A two-helix minibinder against a Pontibacter STAS/SEC14 protein

The binder covered a mostly helical surface on a STAS/SEC14 domain-containing protein from Pontibacter. Two helical stretches formed most of this surface, mixing leucines, prolines and a tryptophan with polar and charged side chains.

The target sequence, which may be one domain of the protein, was: MTAIHKQDLPFLTITFRQDLDVLFCRWRVAVEGPQFTEGYLAALKLALQHRSRFWLHDLRMRNISSEQERSWFIANMSPPAATMAPGIFIAYLMSPLQRQNLVSETKPISEVIHYSPHLHARYFISEHNALEWLEACRLQAVP

The 72-residue starting binder was: NSSRSRRQRELLEALINKLEDQVDEYMDRLKELSRAGASSSEREALYAEFAKKFDAAADKIENLERQMRANQ

The two are predicted to dock like this:
Amino acid sequence: MTAIHKQDLPFLTITFRQDLDVLFCRWRVAVEGPQFTEGYLAALKLALQHRSRFWLHDLRMRNISSEQERSWFIANMSPPAATMAPGIFIAYLMSPLQRQNLVSETKPISEVIHYSPHLHARYFISEHNALEWLEACRLQAVP
Amino acid sequence: NSSRSRRQRELLEALINKLEDQVDEYMDRLKELSRAGASSSEREALYAEFAKKFDAAADKIENLERQMRANQ
Repeated sequence: MTAIHKQDLPFLTITFRQDLDVLFCRWRVAVEGPQFTEGYLAALKLALQHRSRFWLHDLRMRNISSEQERSWFIANMSPPAATMAPGIFIAYLMSPLQRQNLVSETKPISEVIHYSPHLHARYFISEHNALEWLEACRLQAVP
Repeated sequence: NSSRSRRQRELLEALINKLEDQVDEYMDRLKELSRAGASSSEREALYAEFAKKFDAAADKIENLERQMRANQ
């Protein structure tokens, strides 16, 4: 427990829970593009240090990302994710309203999103269910 | 060959540490652009630069991992 397991930014608290093998990213406010990129790079830094492949992103207090922000996310997180075989799994924790807004975009919210061969995500309203999914991902050979 | 395996694991760790350093540099460069009031074009150029750096780092790490699997 001597390694750095937590980083605080004004808009985001990142905590690596070694006992759960989960990187918790608690977004505290709506953010703009520079904060969006800084937050995800800070999370990536801790993930690389701990070789953490299972991330929970609590988005209930954050705005919905733009298409430009999602494109940046995929382009910049996918190559590092490939260095962490078999890949990174992200549970997004959202409010019911945020989830409803996303259902109208591209895919059913209950399905796993495959951003790239090594970068996967899924949406949840329940943190308990999100953590159960991440544990299931850890125990399975195939996502 | 445990000597080869140890050497490869040490190299892999060094490549990952280098990627971590690139993430730190990226964050510093983004903060500099924000302080300077940089244009969208300047930010996009930085994004392209680091996407390329991340691709190169991932290629090196994946190539080494492939070699390590072949050597068992």

All structures and binding outcomes described here were computed rather than measured. In each step, a script made one or more substitutions in the best design so far, so a substitution always names a binder position.

Step 1 was Tyr26Phe, in the binder's first helix. Tyr26 lay against target Leu41 and Asn76 and made hydrogen bonds to target Trp72 and Asn76. With the starting design as the baseline, the substitution sharply lowered predicted affinity. The variant could not be placed on the target with confidence. Phenylalanine lacks only the hydroxyl, which suggests that the hydrogen bonds mattered in the setting of this starting interface.

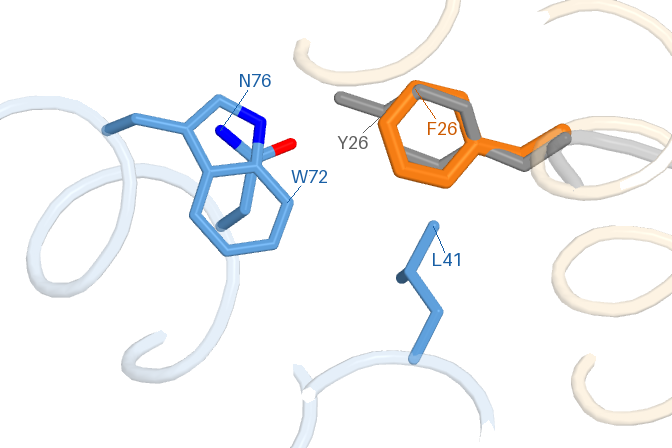
Tyr26Phe is laid onto the earlier pose near target Leu41, Trp72 and Asn76, with the old side chain gray, the new one orange and target residues blue. These views use one predicted model apiece and draw its polar contacts as dashes; only those that persist from model to model count as bonds in the text.

Step 2 was Arg43Lys, in the second helix, where the arginine had no consistent contact with the target. With lysine swapped in, the design ended up a much weaker predicted binder. No reliable binding arrangement emerged. The positive charge was retained, and the starting contacts did not explain the loss.

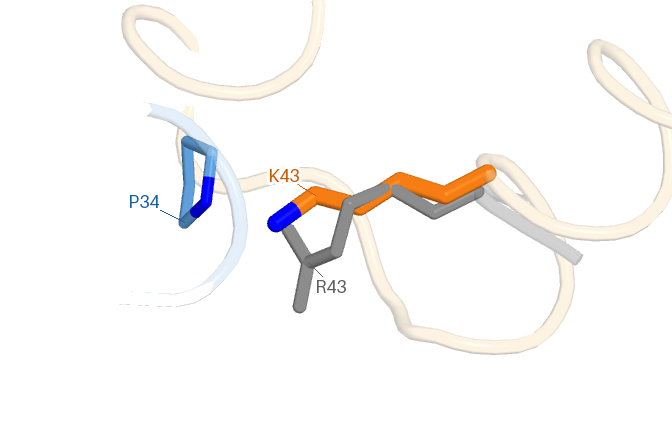
Arg43Lys is laid onto the earlier pose near target Pro34.

Step 3 was Glu20Ile + Ser34Met + Tyr47Leu. In the first helix, Glu20 rested on target Leu48 and Gln49, and Ser34 grazed target Pro34; in the second, Tyr47 lay against target Trp72. Introduced together, the substitutions improved predicted affinity and were carried forward. Ile20 and Leu47 kept the same partners, while Met34 made fuller contact with Pro34. Binder Leu30 also reached target Thr37, and binder Tyr26 lost its hydrogen bond to Asn76. Isoleucine plausibly suited a leucine neighbor better than charged glutamate did, and methionine reaches farther than serine, but no single substitution could be credited.

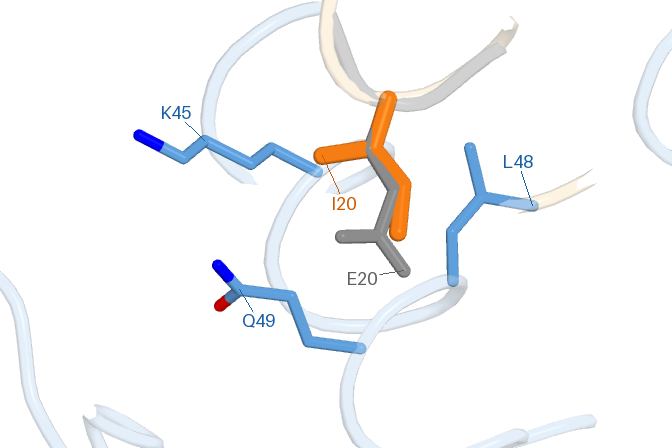
Glu20Ile is shown with target Lys45, Leu48 and Gln49.

Step 4 was Asp24Ile. Asp24, in the first helix, lay against target Lys45 and formed a salt bridge with it. When the binder carried this substitution, its predicted affinity fell steeply. Ile24 still touched the lysine but could not pair with its charge. Binder Val23 lost contact with Lys45 and binder Tyr26 lost packing against Trp72, although binder Lys31 gained packing against target Glu38. The missing salt bridge was the likeliest cause.

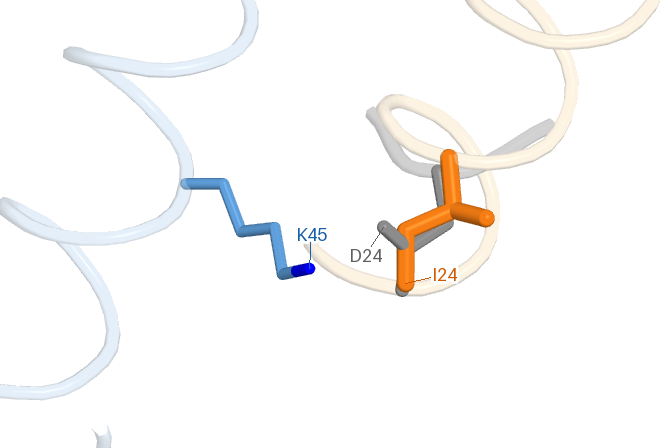
Asp24Ile is shown with target Lys45.

Step 5 was Asp55Ser, at a second-helix position that only brushed target Pro79. Relative to the best design so far, it raised predicted affinity and was kept. Ser55 touched the proline just as lightly, so the contacts offered no explanation. One possibility is that a small neutral group was easier to accommodate than a charge beside a nonpolar ring.

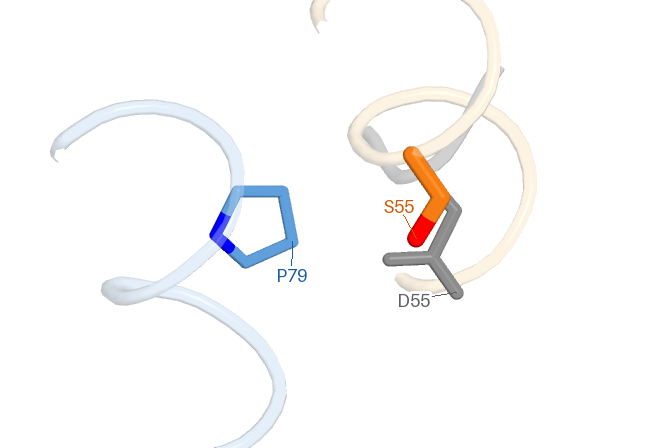
Asp55Ser is shown with target Pro79.

Step 6 was Lys31Arg. Lys31, in the first helix, formed a salt bridge with target Glu38. Swapping in arginine gave a stronger predicted binder, which became the best design so far. The salt bridge remained. Arginine's broad, flat guanidinium group can offer a carboxylate paired hydrogen bonds, so it may have made a better version of the same interaction.

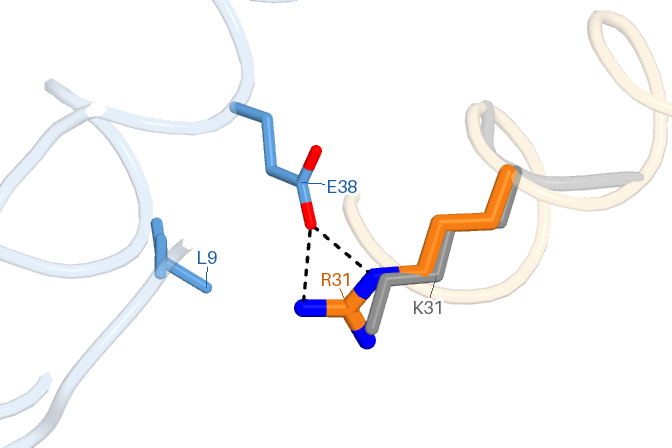
Lys31Arg is shown with target Leu9 and Glu38.

Step 7 was Leu19Gly + Tyr26Trp + Phe54Trp. Leu19, in the first helix, touched target Leu48 and Pro80, and Tyr26 touched target Leu41 and hydrogen-bonded to Trp72. Phe54, in the second helix, sat among target Leu41, Asn76, Pro79 and Pro80. Once introduced, the set severely compromised predicted affinity and was dropped. There was no dependable model of the complex. Glycine removes a side chain and destabilizes helices, while the tryptophans may have crowded the interface; any of these could have contributed.

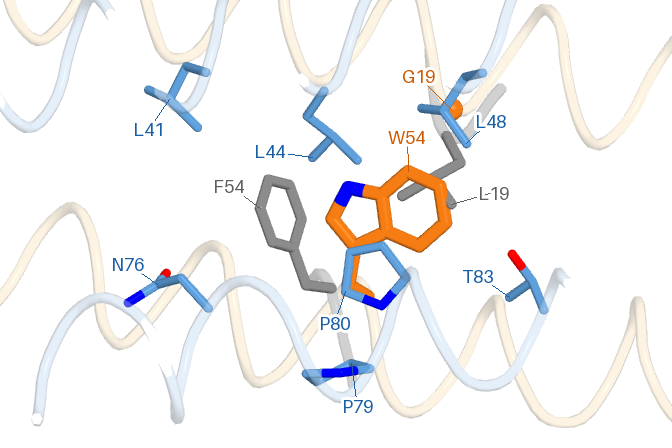
Phe54Trp and Leu19Gly are shown with target residues including Leu41, Leu48, Asn76 and Pro80.

Step 8 was Tyr26Phe + Leu47Tyr + Met68Ile. Tyr26 still touched target Leu41 and hydrogen-bonded to target Trp72, Leu47 leaned on that same tryptophan, and Met68, late in the second helix, had no regular partner. With these substitutions in the binder, predicted affinity rose, and all were carried forward. Phe26 nestled against target Thr37, Leu41 and Trp72. The restored Tyr47 touched Thr37 and Trp72 and hydrogen-bonded to Thr37, while Ile68 remained without a partner. Binder Leu30 gained contact with target Pro34, and the backbone of binder Ala51 gained a hydrogen bond to target Asn76.

The same pairing of Phe26 and Tyr47 had fared very badly in step 1, so its effect depended on the rest of the binder. The intervening changes may have steadied the interface enough to make the hydroxyl at position 26 dispensable, although this step did not isolate the source of the gain.

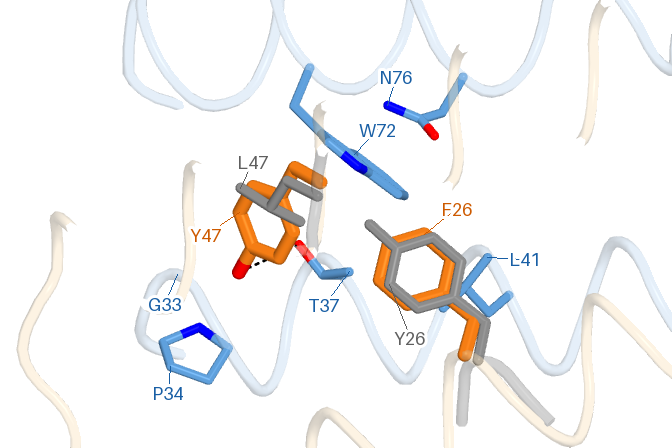
Tyr26Phe and Leu47Tyr are shown with target residues including Thr37, Leu41, Trp72 and Asn76.

Step 9 was Phe26Gln + Tyr47Trp + Ala58Phe. Phe26 and Tyr47 shared target Thr37 and Trp72, with Phe26 also on Leu41, and Ala58 in the second helix lay against target Pro79. Against the best design so far, the combination greatly lowered predicted affinity. The binder's position became uncertain. Possible causes were a polar group in place of a packed ring, the loss of the tyrosine hydroxyl, and too much bulk facing the proline.

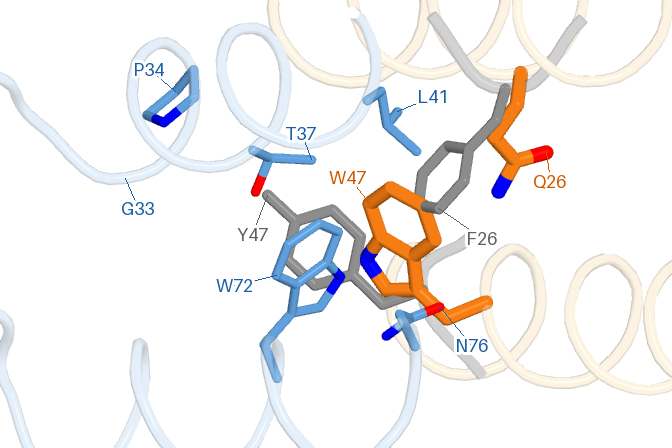
Tyr47Trp and Phe26Gln are shown with target residues including Thr37, Leu41 and Trp72.

Step 10 was Ile20Arg + Ser55Ala + Ala58Gly. Ile20 contacted target Lys45, Leu48 and Gln49, while Ser55 skimmed target Pro79 and Ala58 rested on it. With these swapped in, the design ended up a weaker predicted binder. Arg20 kept Leu48 and Gln49 but lost Lys45, Ala55 still skimmed Pro79, and Gly58 only grazed target Pro79 and Thr83. The contacts that binder Leu30 and Ala51 had gained in step 8 disappeared. Repulsion between arginine and Lys45, or the missing methyl group at position 58, may have loosened the fit.

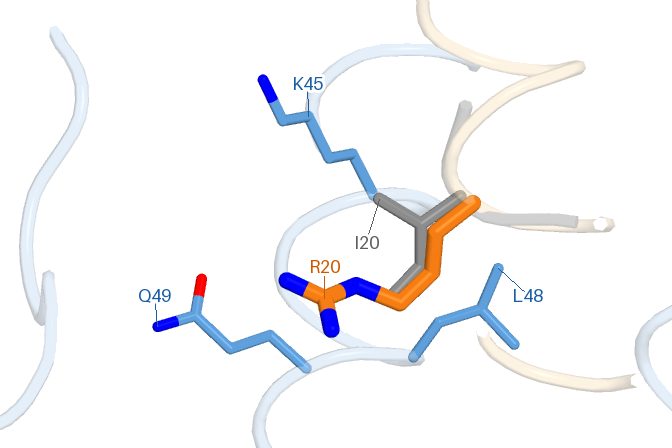
Ile20Arg is shown with target Lys45, Leu48 and Gln49.

Step 11 was Ile16Trp + Val23Phe + Ser55Asp. In the first helix, Ile16 lightly touched target Leu48 and Arg51, and Val23 fitted against target Leu41, Leu44 and Lys45; Ser55 just reached target Pro79. Introduced into the binder, the set left predicted affinity badly compromised. No convincing complex was obtained. Phenylalanine may have been too large for the valine's space, and Asp55 undid the favorable change of step 5, but the contributions could not be separated.

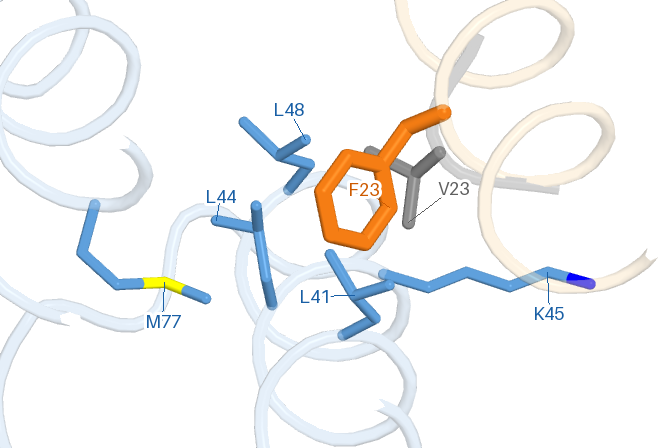
Val23Phe is laid onto the earlier pose near target Leu41, Leu44, Lys45, Leu48 and Met77.

Step 12 was Ser40Asp, at a second-helix position without a lasting target contact. When the binder carried it, predicted affinity held roughly steady, and the substitution was not adopted. Asp40 found no partner either, which probably explains why the added charge mattered little.

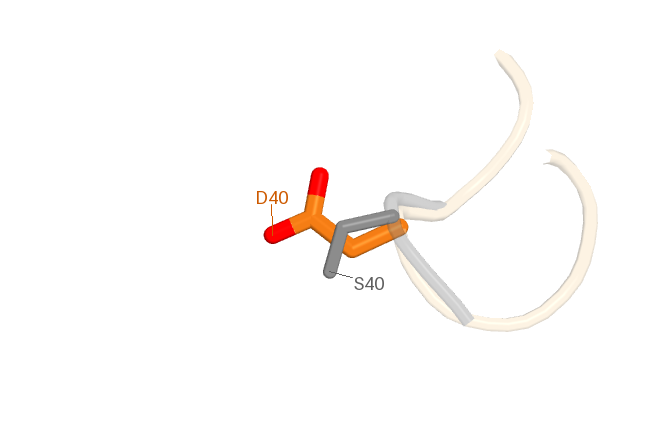
Ser40Asp is shown with no target residue close enough to be drawn.

Step 13 was Phe54Met. By then Phe54 contacted target Leu41, Asn76 and Pro80. With the best design so far as the baseline, this single substitution lowered predicted affinity by a wide margin. Met54 retained only Pro80. Binder Phe50 picked up Leu41 and Asn76, but binder Phe26 lost its packing against target Thr37, Leu41 and Trp72. The ring at position 54 therefore seemed to support neighboring contacts in a way that a flexible chain could not, even a hydrophobic one.

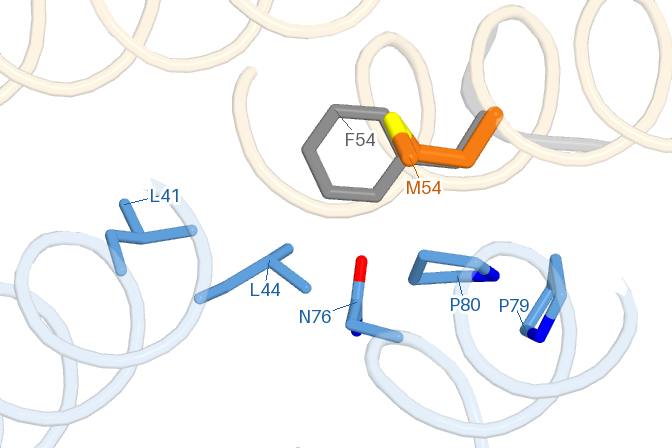
Phe54Met is shown with target Leu41, Leu44, Asn76, Pro79 and Pro80.

Step 14 was Leu30Phe + Ala51Met + Phe54Pro. Leu30, in the first helix, covered target Pro34, Thr37 and Glu38. In the second, the Ala51 backbone hydrogen-bonded to target Asn76, and Phe54 touched target Leu41, Asn76 and Pro80. Swapping in the set produced a far weaker predicted binder. It sat differently on the target: Phe30 kept only Pro34, Met51 met target Gln68, Glu69 and Trp72, and Pro54 had no stable contact. Proline was a likely contributor, since it removed the aromatic ring and tends to disrupt helices, though it was not tested alone.

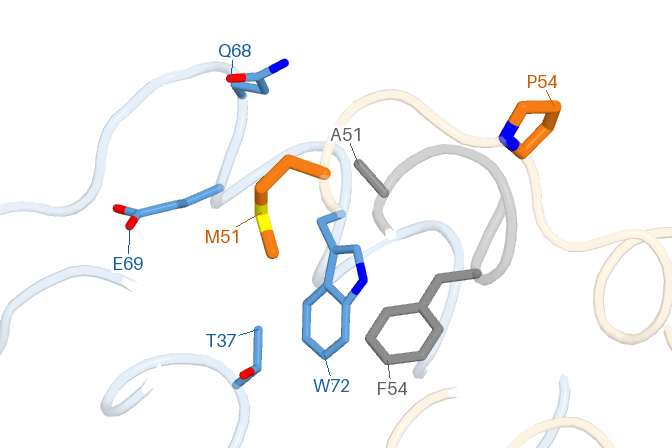
Ala51Met and Phe54Pro are shown near target Thr37, Gln68, Glu69 and Trp72, with the old binder laid onto the new pose.

Step 15 was Leu19Tyr + Met34Leu + Ala58Gly. Leu19 spanned target Leu48 and Pro80, Met34 lay on target Pro34, and Ala58 on target Pro79. When the binder carried these substitutions, its predicted affinity fell sharply. The modelled placement was too uncertain to reveal new contacts. Tyrosine may have fitted the leucine's space poorly, leucine may have lacked methionine's reach, or glycine may have weakened the helix and its packing.

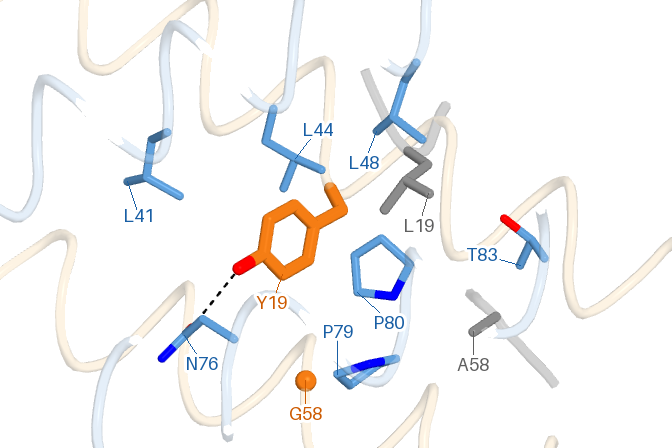
Leu19Tyr and Ala58Gly are shown with target residues including Leu48, Pro79, Pro80 and Thr83.

Step 16 was Leu30Tyr + Ile61Met + Glu62Val. Leu30 contacted target Pro34, Thr37 and Glu38, while in the second helix Ile61 touched target Thr83 and Glu62 touched target Ala82. Compared with the best design so far, the set lowered predicted affinity. Tyr30 lost Glu38, Met61 kept Thr83, and Val62 only brushed target Ala82 and Ala85. Binder Phe50, Phe54 and Ala58 gained contacts, whereas binder Leu19, Val23 and Phe26 lost some. This suggested a tilt toward the second helix at the expense of the first, perhaps caused by the larger residue at position 30.

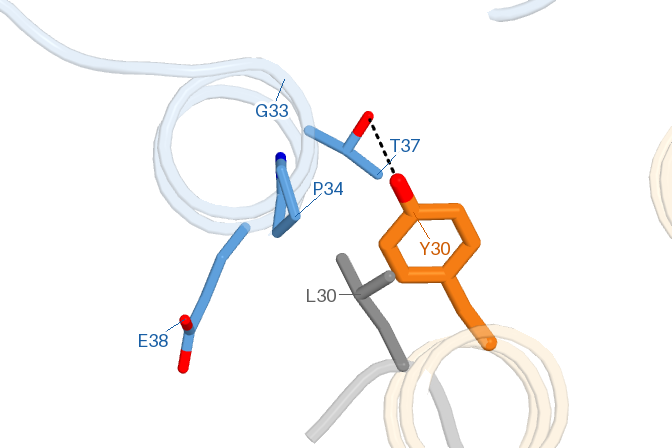
Leu30Tyr is shown with target Gly33, Pro34, Thr37 and Glu38.

Step 17 was Glu44Gln, in the second helix, where the glutamate had no persistent target contact. Introduced into the binder, it left predicted affinity essentially conserved and was not kept. Gln44 came just within reach of target Gln68, apparently too lightly to matter.

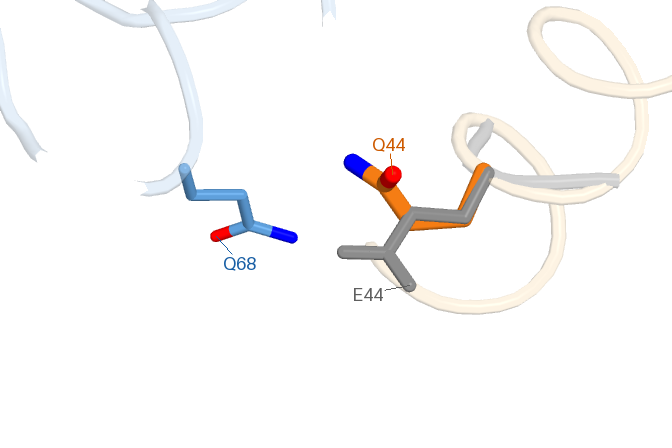
Glu44Gln is shown with target Gln68.

The best design overall came from step 8 and was predicted to bind far better than the start. It carried Glu20Ile + Tyr26Phe + Lys31Arg + Ser34Met + Asp55Ser + Met68Ile, with position 47 back at tyrosine, and its interface was modelled with confidence.

Its sequence was: NSSRSRRQRELLEALINKLIDQVDEFMDRLRELMRAGASSSEREALYAEFAKKFSAAADKIENLERQIRANQ

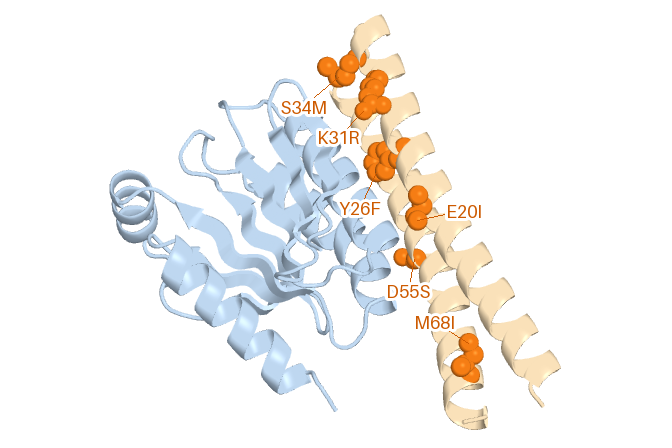
The whole final complex is shown with the target pale blue, the binder pale orange and the side chains that differ from the start as orange spheres.

For this target, the predictions favored a closely fitted nonpolar center, with binder Val23, Phe26, Met27 and Phe54 gathered around target Leu41. The clearest evidence was at position 54, where methionine could not replace phenylalanine. Phe26 worked alongside Tyr47 against target Thr37 and Trp72, but the starting background strongly preferred tyrosine at 26. Around this center, the favored binder residues were aliphatic or similarly nonpolar: Leu19 and Ile20 on target Leu48, Leu30 and Met34 on target Pro34, Ala58 on target Pro79, and Ile61 on target Thr83.

The predictions also favored complementary charges, with binder Asp24 facing target Lys45 and binder Arg31 facing target Glu38, and they preferred serine to aspartate at 55. Binder Arg43, which lay against target Pro34 in the final complex, was not interchangeable with lysine. They argued against giving up the Asp24 salt bridge or the Phe54 ring. More tentatively, because these changes were tried only in combination, they disfavored glycine or proline in the contacting helices and larger aromatic side chains at positions that were already well packed.